Researcher: The target is UPF0235 protein A3E80_02770, from unclassified Chlamydiota: MRHFRGQVVIDKEDLVVKVAPNASKNEIIGWREGILCVRIKGIPEKGRVNEELIEFLADALDISKSRIEIVSGHTSRIKRLKIQEKNWRDRIK

The starting design is a nanobody: QVQLQESGGGLVQAGGSLRLSCAASGSVSSSDAMGWYRQAPGKQREFVAISDDGGTVYAGSVKGRFTISRDNAKNTVYLQMNSLEPEDTAVYYCNVDTGTEEYWGQGTQVTVSA

Backbone model:
């Protein structure tokens, strides 16, 4: 909830993601109860799933990885992310 | 199998507080996610607060006002709700998510009057 631009205040609400690791492919499953559910390929080792998640979401949103930050839940299946992109929710299909 | 029983709901004036409790029967690991969701009339159910051994997340609308806590020895999760607003009026559901299974309580009504 950190900065107001004259047109958009979307960054005030972080993205909450529930991650299913060790999948055969990266996939957005969909929204459930305000949580974005995703599958992420690879072994659920600290750091590897987080890096793969950030890369996957950056590609899916068509934005730079530097605009995505895990702000909590680094070792949890449930993570809170900050996304520095206007109207990022509209880019998730 | 896990069965969940919520308690602590009720009617409260705006600005007031309530504490919800949810006792789980059956085996719940500290690594399982326990949390609270809510559904207001005519709206989709949404998460409120979720906790596992890797951390805690809150919905933006309740951050700073609500606090989730859990007692793993008692298989119980709590939701302390402060500074309640009429928009918090909803049925509150307890949830346990093991990664492969989800379990839901029957819900407890919270009504916040102006």

How does it sit?

Modeller: Every structure and binding outcome here is computed, not measured. Numbering is sequential along each chain, not by an antibody scheme.

The nanobody covers target strands and their adjoining loops. Its framework residues Tyr37, Arg45 and Phe47 gather around target Glu33, while CDR2 residues Ile50 and Val57 rest against target Ile78. In CDR3, Asp97 forms salt bridges with target Lys18 and Arg77, and Glu102 with target Lys18 and Arg32.

Researcher: Each step is compared with the parent sequence, the best design so far. What does E101D in CDR3 do?

Modeller: It ranks about the same, so the parent sequence stays. Neither acid has a lasting contact with the target, although neighbouring binder Glu102 loses its salt bridge to target Lys18.

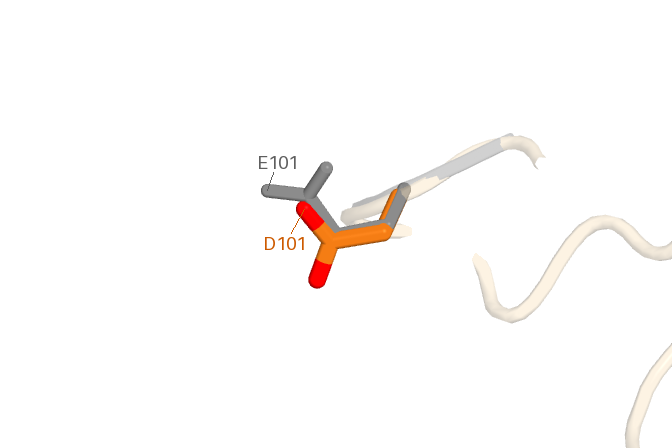
E101D, with no target residue near enough to draw; close-ups show old side chains in gray, new ones in orange and target residues in blue. Here and below, any dashes link polar atoms that lie close in one sampled model; a bond that most other predictions lack is treated as absent in the text.

Researcher: And S31T, in CDR1?

Modeller: Predicted binding is essentially unchanged, and Ser31 stays. Serine and threonine both only graze target Arg77, so the added methyl group gains no contact.

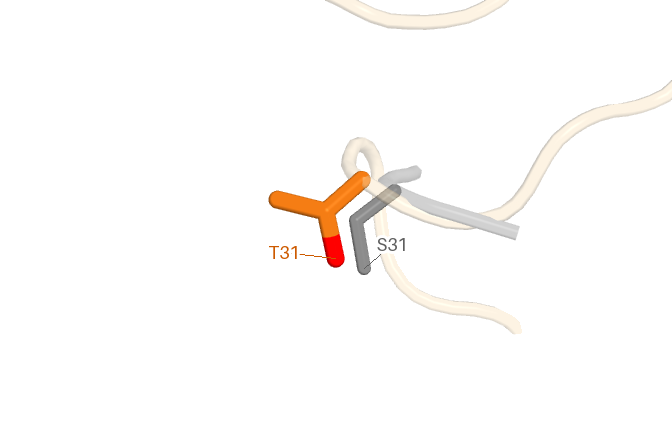
S31T, with no target residue close enough to show.

Researcher: What about S31P at the same position?

Modeller: That mutation is expected to hurt. Serine's contact with target Arg77 is marginal, yet with proline the nanobody cannot be placed confidently. Proline restricts the backbone and lacks an amide hydrogen, so it may distort CDR1.

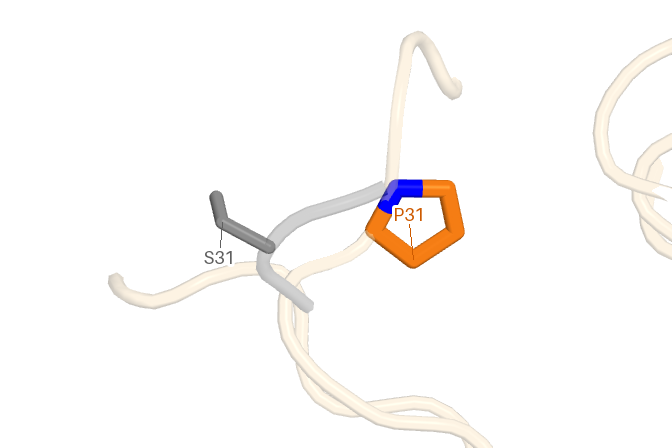
S31P laid onto the earlier pose, with no target residue in drawing range.

Researcher: How do S31G, G54N and G99D fare, one in each CDR?

Modeller: They rank far lower. In the parent sequence, Ser31 and Gly99 skim target Arg77, and Gly54 skims target Gly73, Thr75 and Ser76. The variant has no reliable pose. Adding and removing glycines may alter the loop shapes, but no single mutation can be blamed.

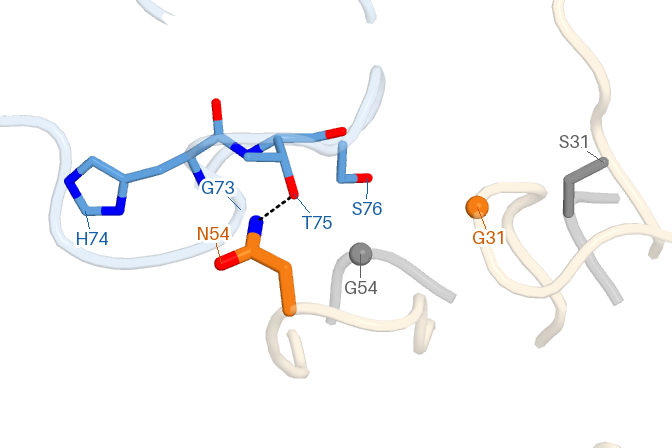
G54N and S31G with target Gly73, His74, Thr75 and Ser76.

Researcher: What about A33W in CDR1, with I50W and T56Q in CDR2?

Modeller: This step is predicted to diminish binding sharply. Originally, binder Ile50 lies against target Ile78, Ala33 brushes target Arg77 and Ile78, and Thr56 just reaches target Ser72. Afterwards the placement is uncertain, perhaps because two tryptophans crowd the same patch.

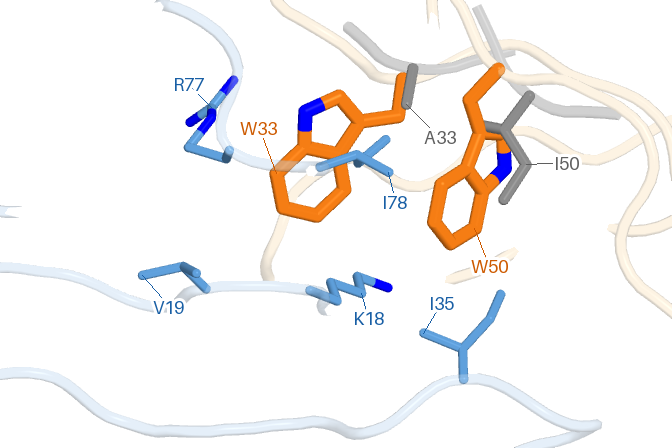
A33W and I50W with target Lys18, Val19, Ile35, Arg77 and Ile78.

Researcher: And D97W in CDR3?

Modeller: It ranks higher and becomes the parent sequence. Binder Asp97 gives up its salt bridges to target Lys18 and Arg77 and its backbone hydrogen bond to the latter. Tryptophan instead lies against target Lys18, Val19, Arg77 and Ile78. Lysine and arginine have long aliphatic stems, which may suit a broad ring.

Target Arg77 also finds new partners: a salt bridge with binder Asp32 and backbone hydrogen bonds from binder Ser31 and Thr98.

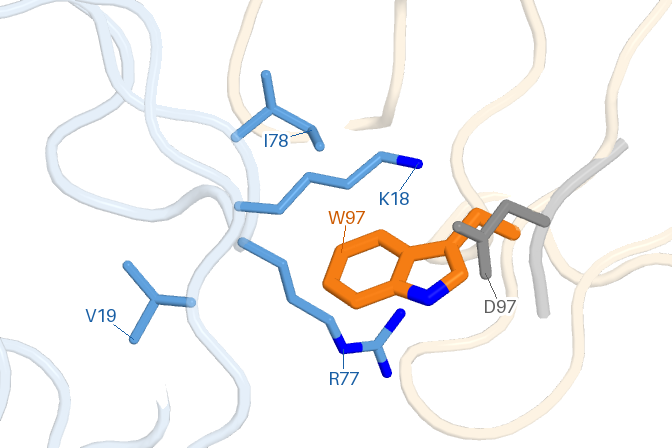
D97W with target Lys18, Val19, Arg77 and Ile78.

Researcher: With Trp97 in place, what does A33L do?

Modeller: It is predicted to boost binding and is carried forward. Alanine hardly reaches target Ile78, whereas leucine nestles against target Lys18, Arg77 and Ile78, probably filling spare space. Binder Tyr58 gains a backbone hydrogen bond to target Arg80, and binder Lys63 no longer sits near that like charge. In exchange, binder Ser31 loses its hydrogen bond and Trp97 its contact with target Ile78.

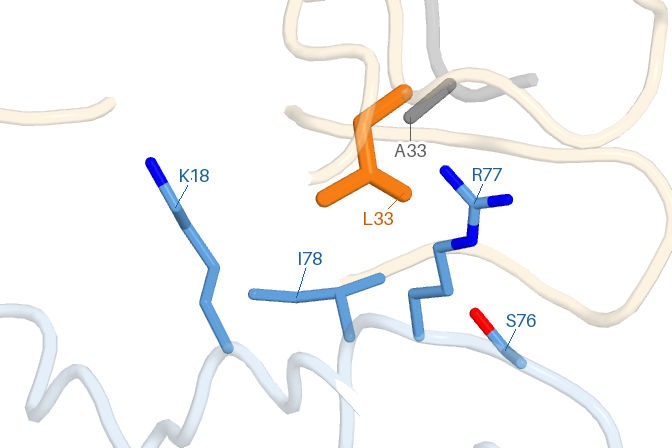
A33L with target Lys18, Ser76, Arg77 and Ile78.

Researcher: How does L33W compare?

Modeller: It ranks much lower. Leucine's fit against target Lys18, Arg77 and Ile78 gives way to an unresolved pose. Tryptophan is probably too large here, which may also have mattered in the earlier step containing A33W.

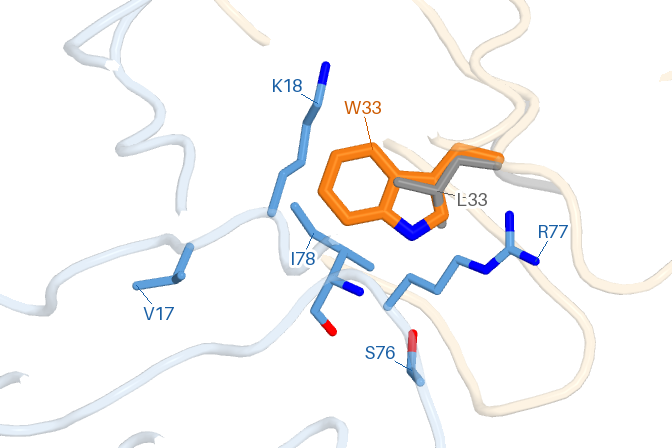
L33W laid onto the earlier pose, with target Val17, Lys18, Ser76, Arg77 and Ile78.

Researcher: What about L33H, Y58E and G99L together?

Modeller: They are expected to hurt badly. No dependable pose remains to replace binder Leu33's packing, Tyr58's bond to target Arg80, or Gly99's light touch on target Ala20 and Arg77. Histidine's polar ring may be a poor substitute for leucine, though this step cannot separate the mutations.

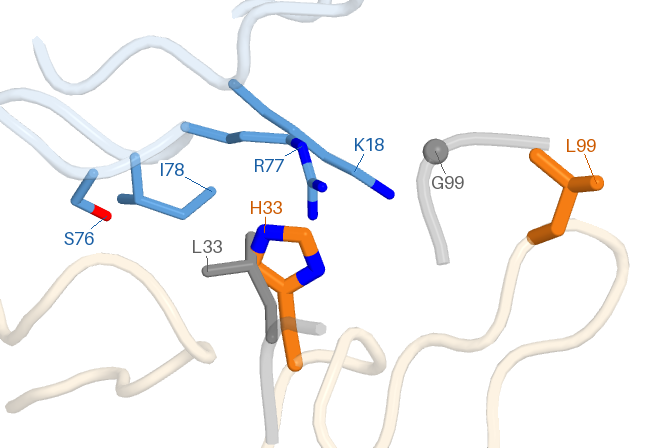
L33H and G99L with target Lys18, Ser76, Arg77 and Ile78.

Researcher: And V57I in CDR2?

Modeller: It ranks level with the parent sequence and is not adopted. Isoleucine keeps valine's contacts with target Val16 and Ile78 and extends to Lys79 and Arg80, but the wider reach brings no clear predicted gain.

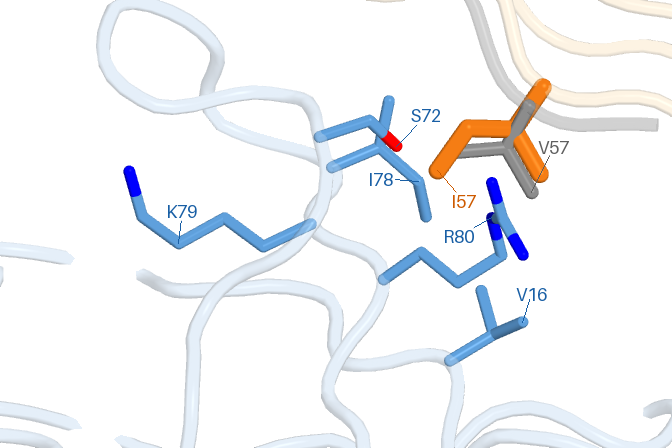
V57I with target Val16, Ser72, Ile78, Lys79 and Arg80.

Researcher: What if V57I comes with L33D and E102D?

Modeller: That combination is predicted to diminish binding. Binder Asp33 swaps leucine's packing on target Lys18 and Arg77 for salt bridges, while still touching Ile78. Binder Ile57 meets target Ile78 and Lys79 but misses Val16, and binder Asp102 bridges only to target Arg32.

Other polar contacts appear, including a salt bridge from binder Asp52 to target Arg77, but framework Arg45 and Phe47 lose some of their hold on target Glu33 and Gly34. The added charge pairs apparently do not repay what is lost.

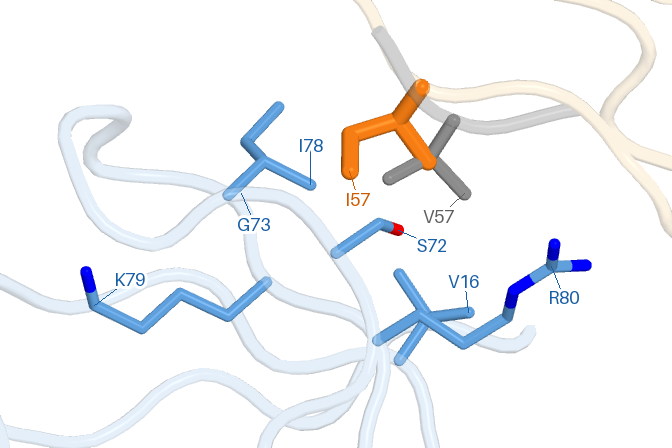
V57I within the combined step, with target Val16, Ser72, Gly73, Ile78, Lys79 and Arg80.

Researcher: What does V57K do alone?

Modeller: It ranks far lower. The nanobody adopts a different pose: valine sat on target Val16 and Ile78, while lysine meets target Asn22 and hydrogen-bonds to the backbone of Ala23 and Lys41. A positive charge probably suits neither the original hydrophobic patch nor nearby target Arg80.

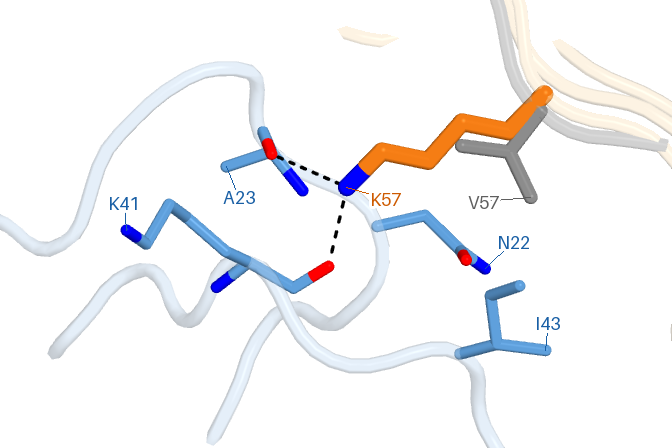
V57K, with the old binder laid onto the new pose, beside target Asn22, Ala23, Lys41 and Ile43.

Researcher: And G54L, Y58I and W97I?

Modeller: Predicted binding falls steeply. In the parent sequence, Trp97 covers target Lys18, Val19, Ala20 and Arg77, Tyr58 bonds to target Arg80, and Gly54 brushes the target loop around Thr75. The variant cannot be positioned with confidence. Losing the large ring or crowding that loop could each contribute.

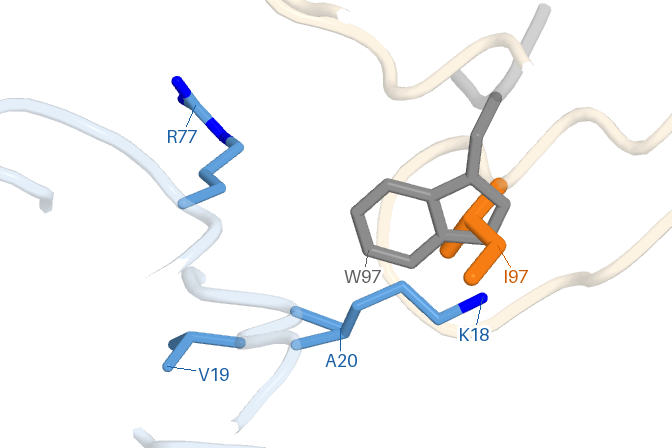
W97I with target Lys18, Val19, Ala20 and Arg77.

Researcher: How about L33F?

Modeller: It is expected to hurt greatly. Leucine's contacts with target Lys18, Arg77 and Ile78 are replaced by no trustworthy arrangement. Together with L33W, this suggests that the site accepts a branched aliphatic side chain but not a bulky, rigid ring.

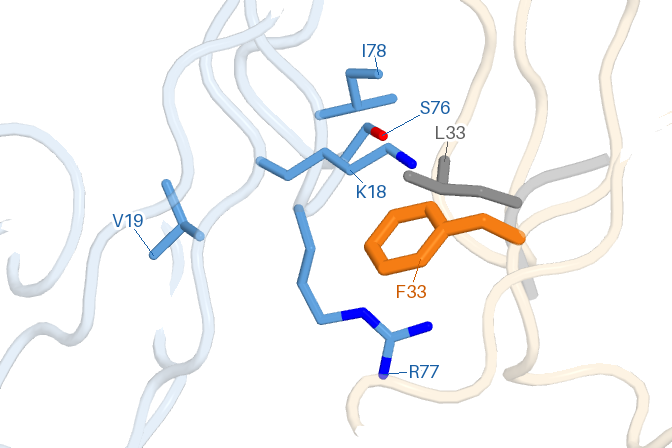
L33F with target Lys18, Val19, Ser76, Arg77 and Ile78.

Researcher: What happens with V57I, W97D and G99I?

Modeller: This step ranks higher, and all three enter the parent sequence. Binder Ile99 presses against target Pro21 and Arg77, where glycine only skimmed Ala20 and Arg77. Binder Asp97 trades tryptophan's broad coverage for its original salt bridges and backbone hydrogen bond. Binder Ile57 adds contact with target Arg80, while binder Thr98 loses its bond to target Arg77.

V57I alone was neutral, and Trp97 earlier outranked aspartate. One reading is that Ile99 supplies nonpolar contact while Asp97 pairs the charges, but G99I is never seen in isolation.

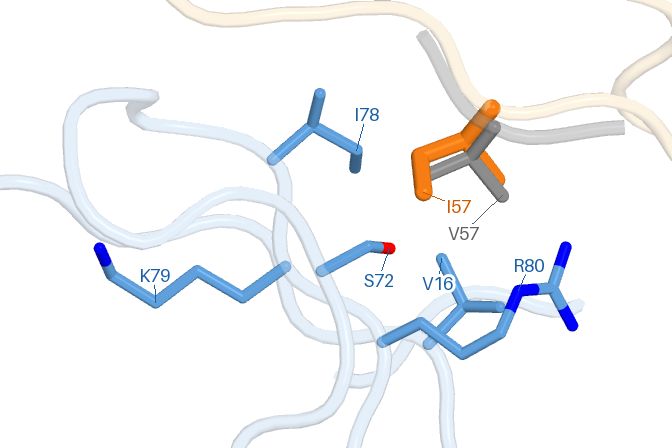
V57I within this step, with target Val16, Ser72, Ile78, Lys79 and Arg80.

Researcher: What about E102S in CDR3?

Modeller: The ranking hardly moves, so Glu102 stays. Serine gives up the salt bridge to target Lys18 and finds no stable replacement. That bridge seems dispensable, perhaps because binder Asp97 pairs with the same lysine.

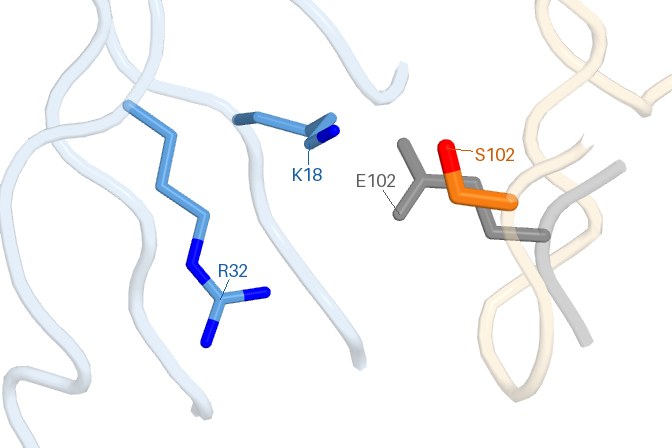
E102S with target Lys18 and Arg32.

Researcher: And Y58I by itself?

Modeller: It is expected neither to help nor to hurt, and Tyr58 is retained. Both residues hydrogen-bond to target Arg80 through the backbone, which probably explains why this side-chain swap matters little.

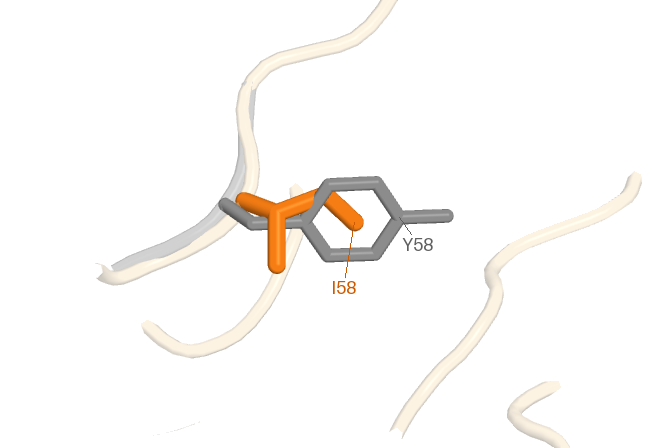
Y58I, with no target residue near enough to appear.

Researcher: What does I99F do?

Modeller: It ranks lower. Phenylalanine keeps contact with target Arg77 but loses Pro21. Binder Ile57 gains target Lys79, while binder Phe47 loses target Gly34. The flat ring may fit beside the proline less well than branched isoleucine does.

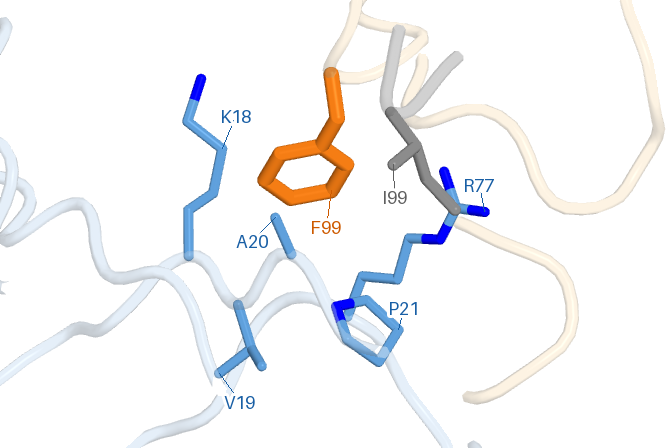
I99F with target Lys18, Val19, Ala20, Pro21 and Arg77.

Researcher: Which design is best overall?

Modeller: The one carrying A33L, V57I and G99I, with position 97 back at aspartate. It ranks far higher than the start, and its predicted interface is confident: QVQLQESGGGLVQAGGSLRLSCAASGSVSSSDLMGWYRQAPGKQREFVAISDDGGTIYAGSVKGRFTISRDNAKNTVYLQMNSLEPEDTAVYYCNVDTITEEYWGQGTQVTVSA

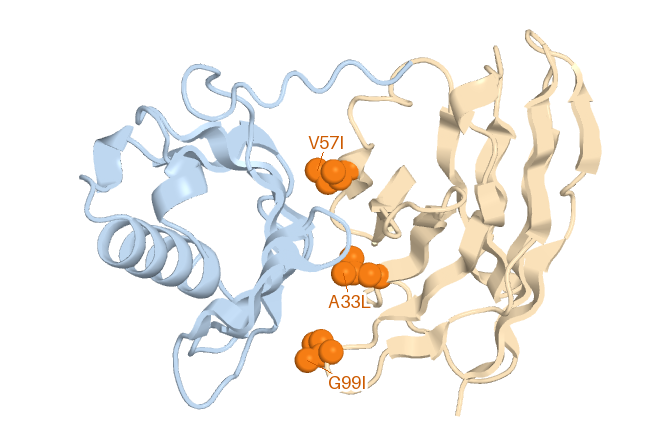
The final complex, with the target pale blue, the binder pale orange and side chains that differ from the start as orange spheres.

Researcher: So what does this target want from a binder?

Modeller: The predictions favor branched hydrophobic side chains around target Lys18, Arg77 and Ile78. That means leucine at binder position 33, Ile50, valine or isoleucine at 57, and Ile99 reaching target Pro21. Binder position 97 can offer tryptophan's packing or, alongside Ile57 and Ile99, aspartate's salt bridges.

Around that core, the favored design keeps framework Tyr37, Arg45, Phe47 and Trp104 on target Glu33, binder Asp52 hydrogen-bonded to target Ser76, and the backbone of binder residue 58 bonded to target Arg80. Binder positions 101 and 102 appear more forgiving.

The predictions disfavor large aromatic rings at binder position 33, phenylalanine at 99, lysine at 57 and proline at 31. Replacing binder Gly54 or putting a polar residue at 33 also looks risky, though that evidence comes only from combined mutations.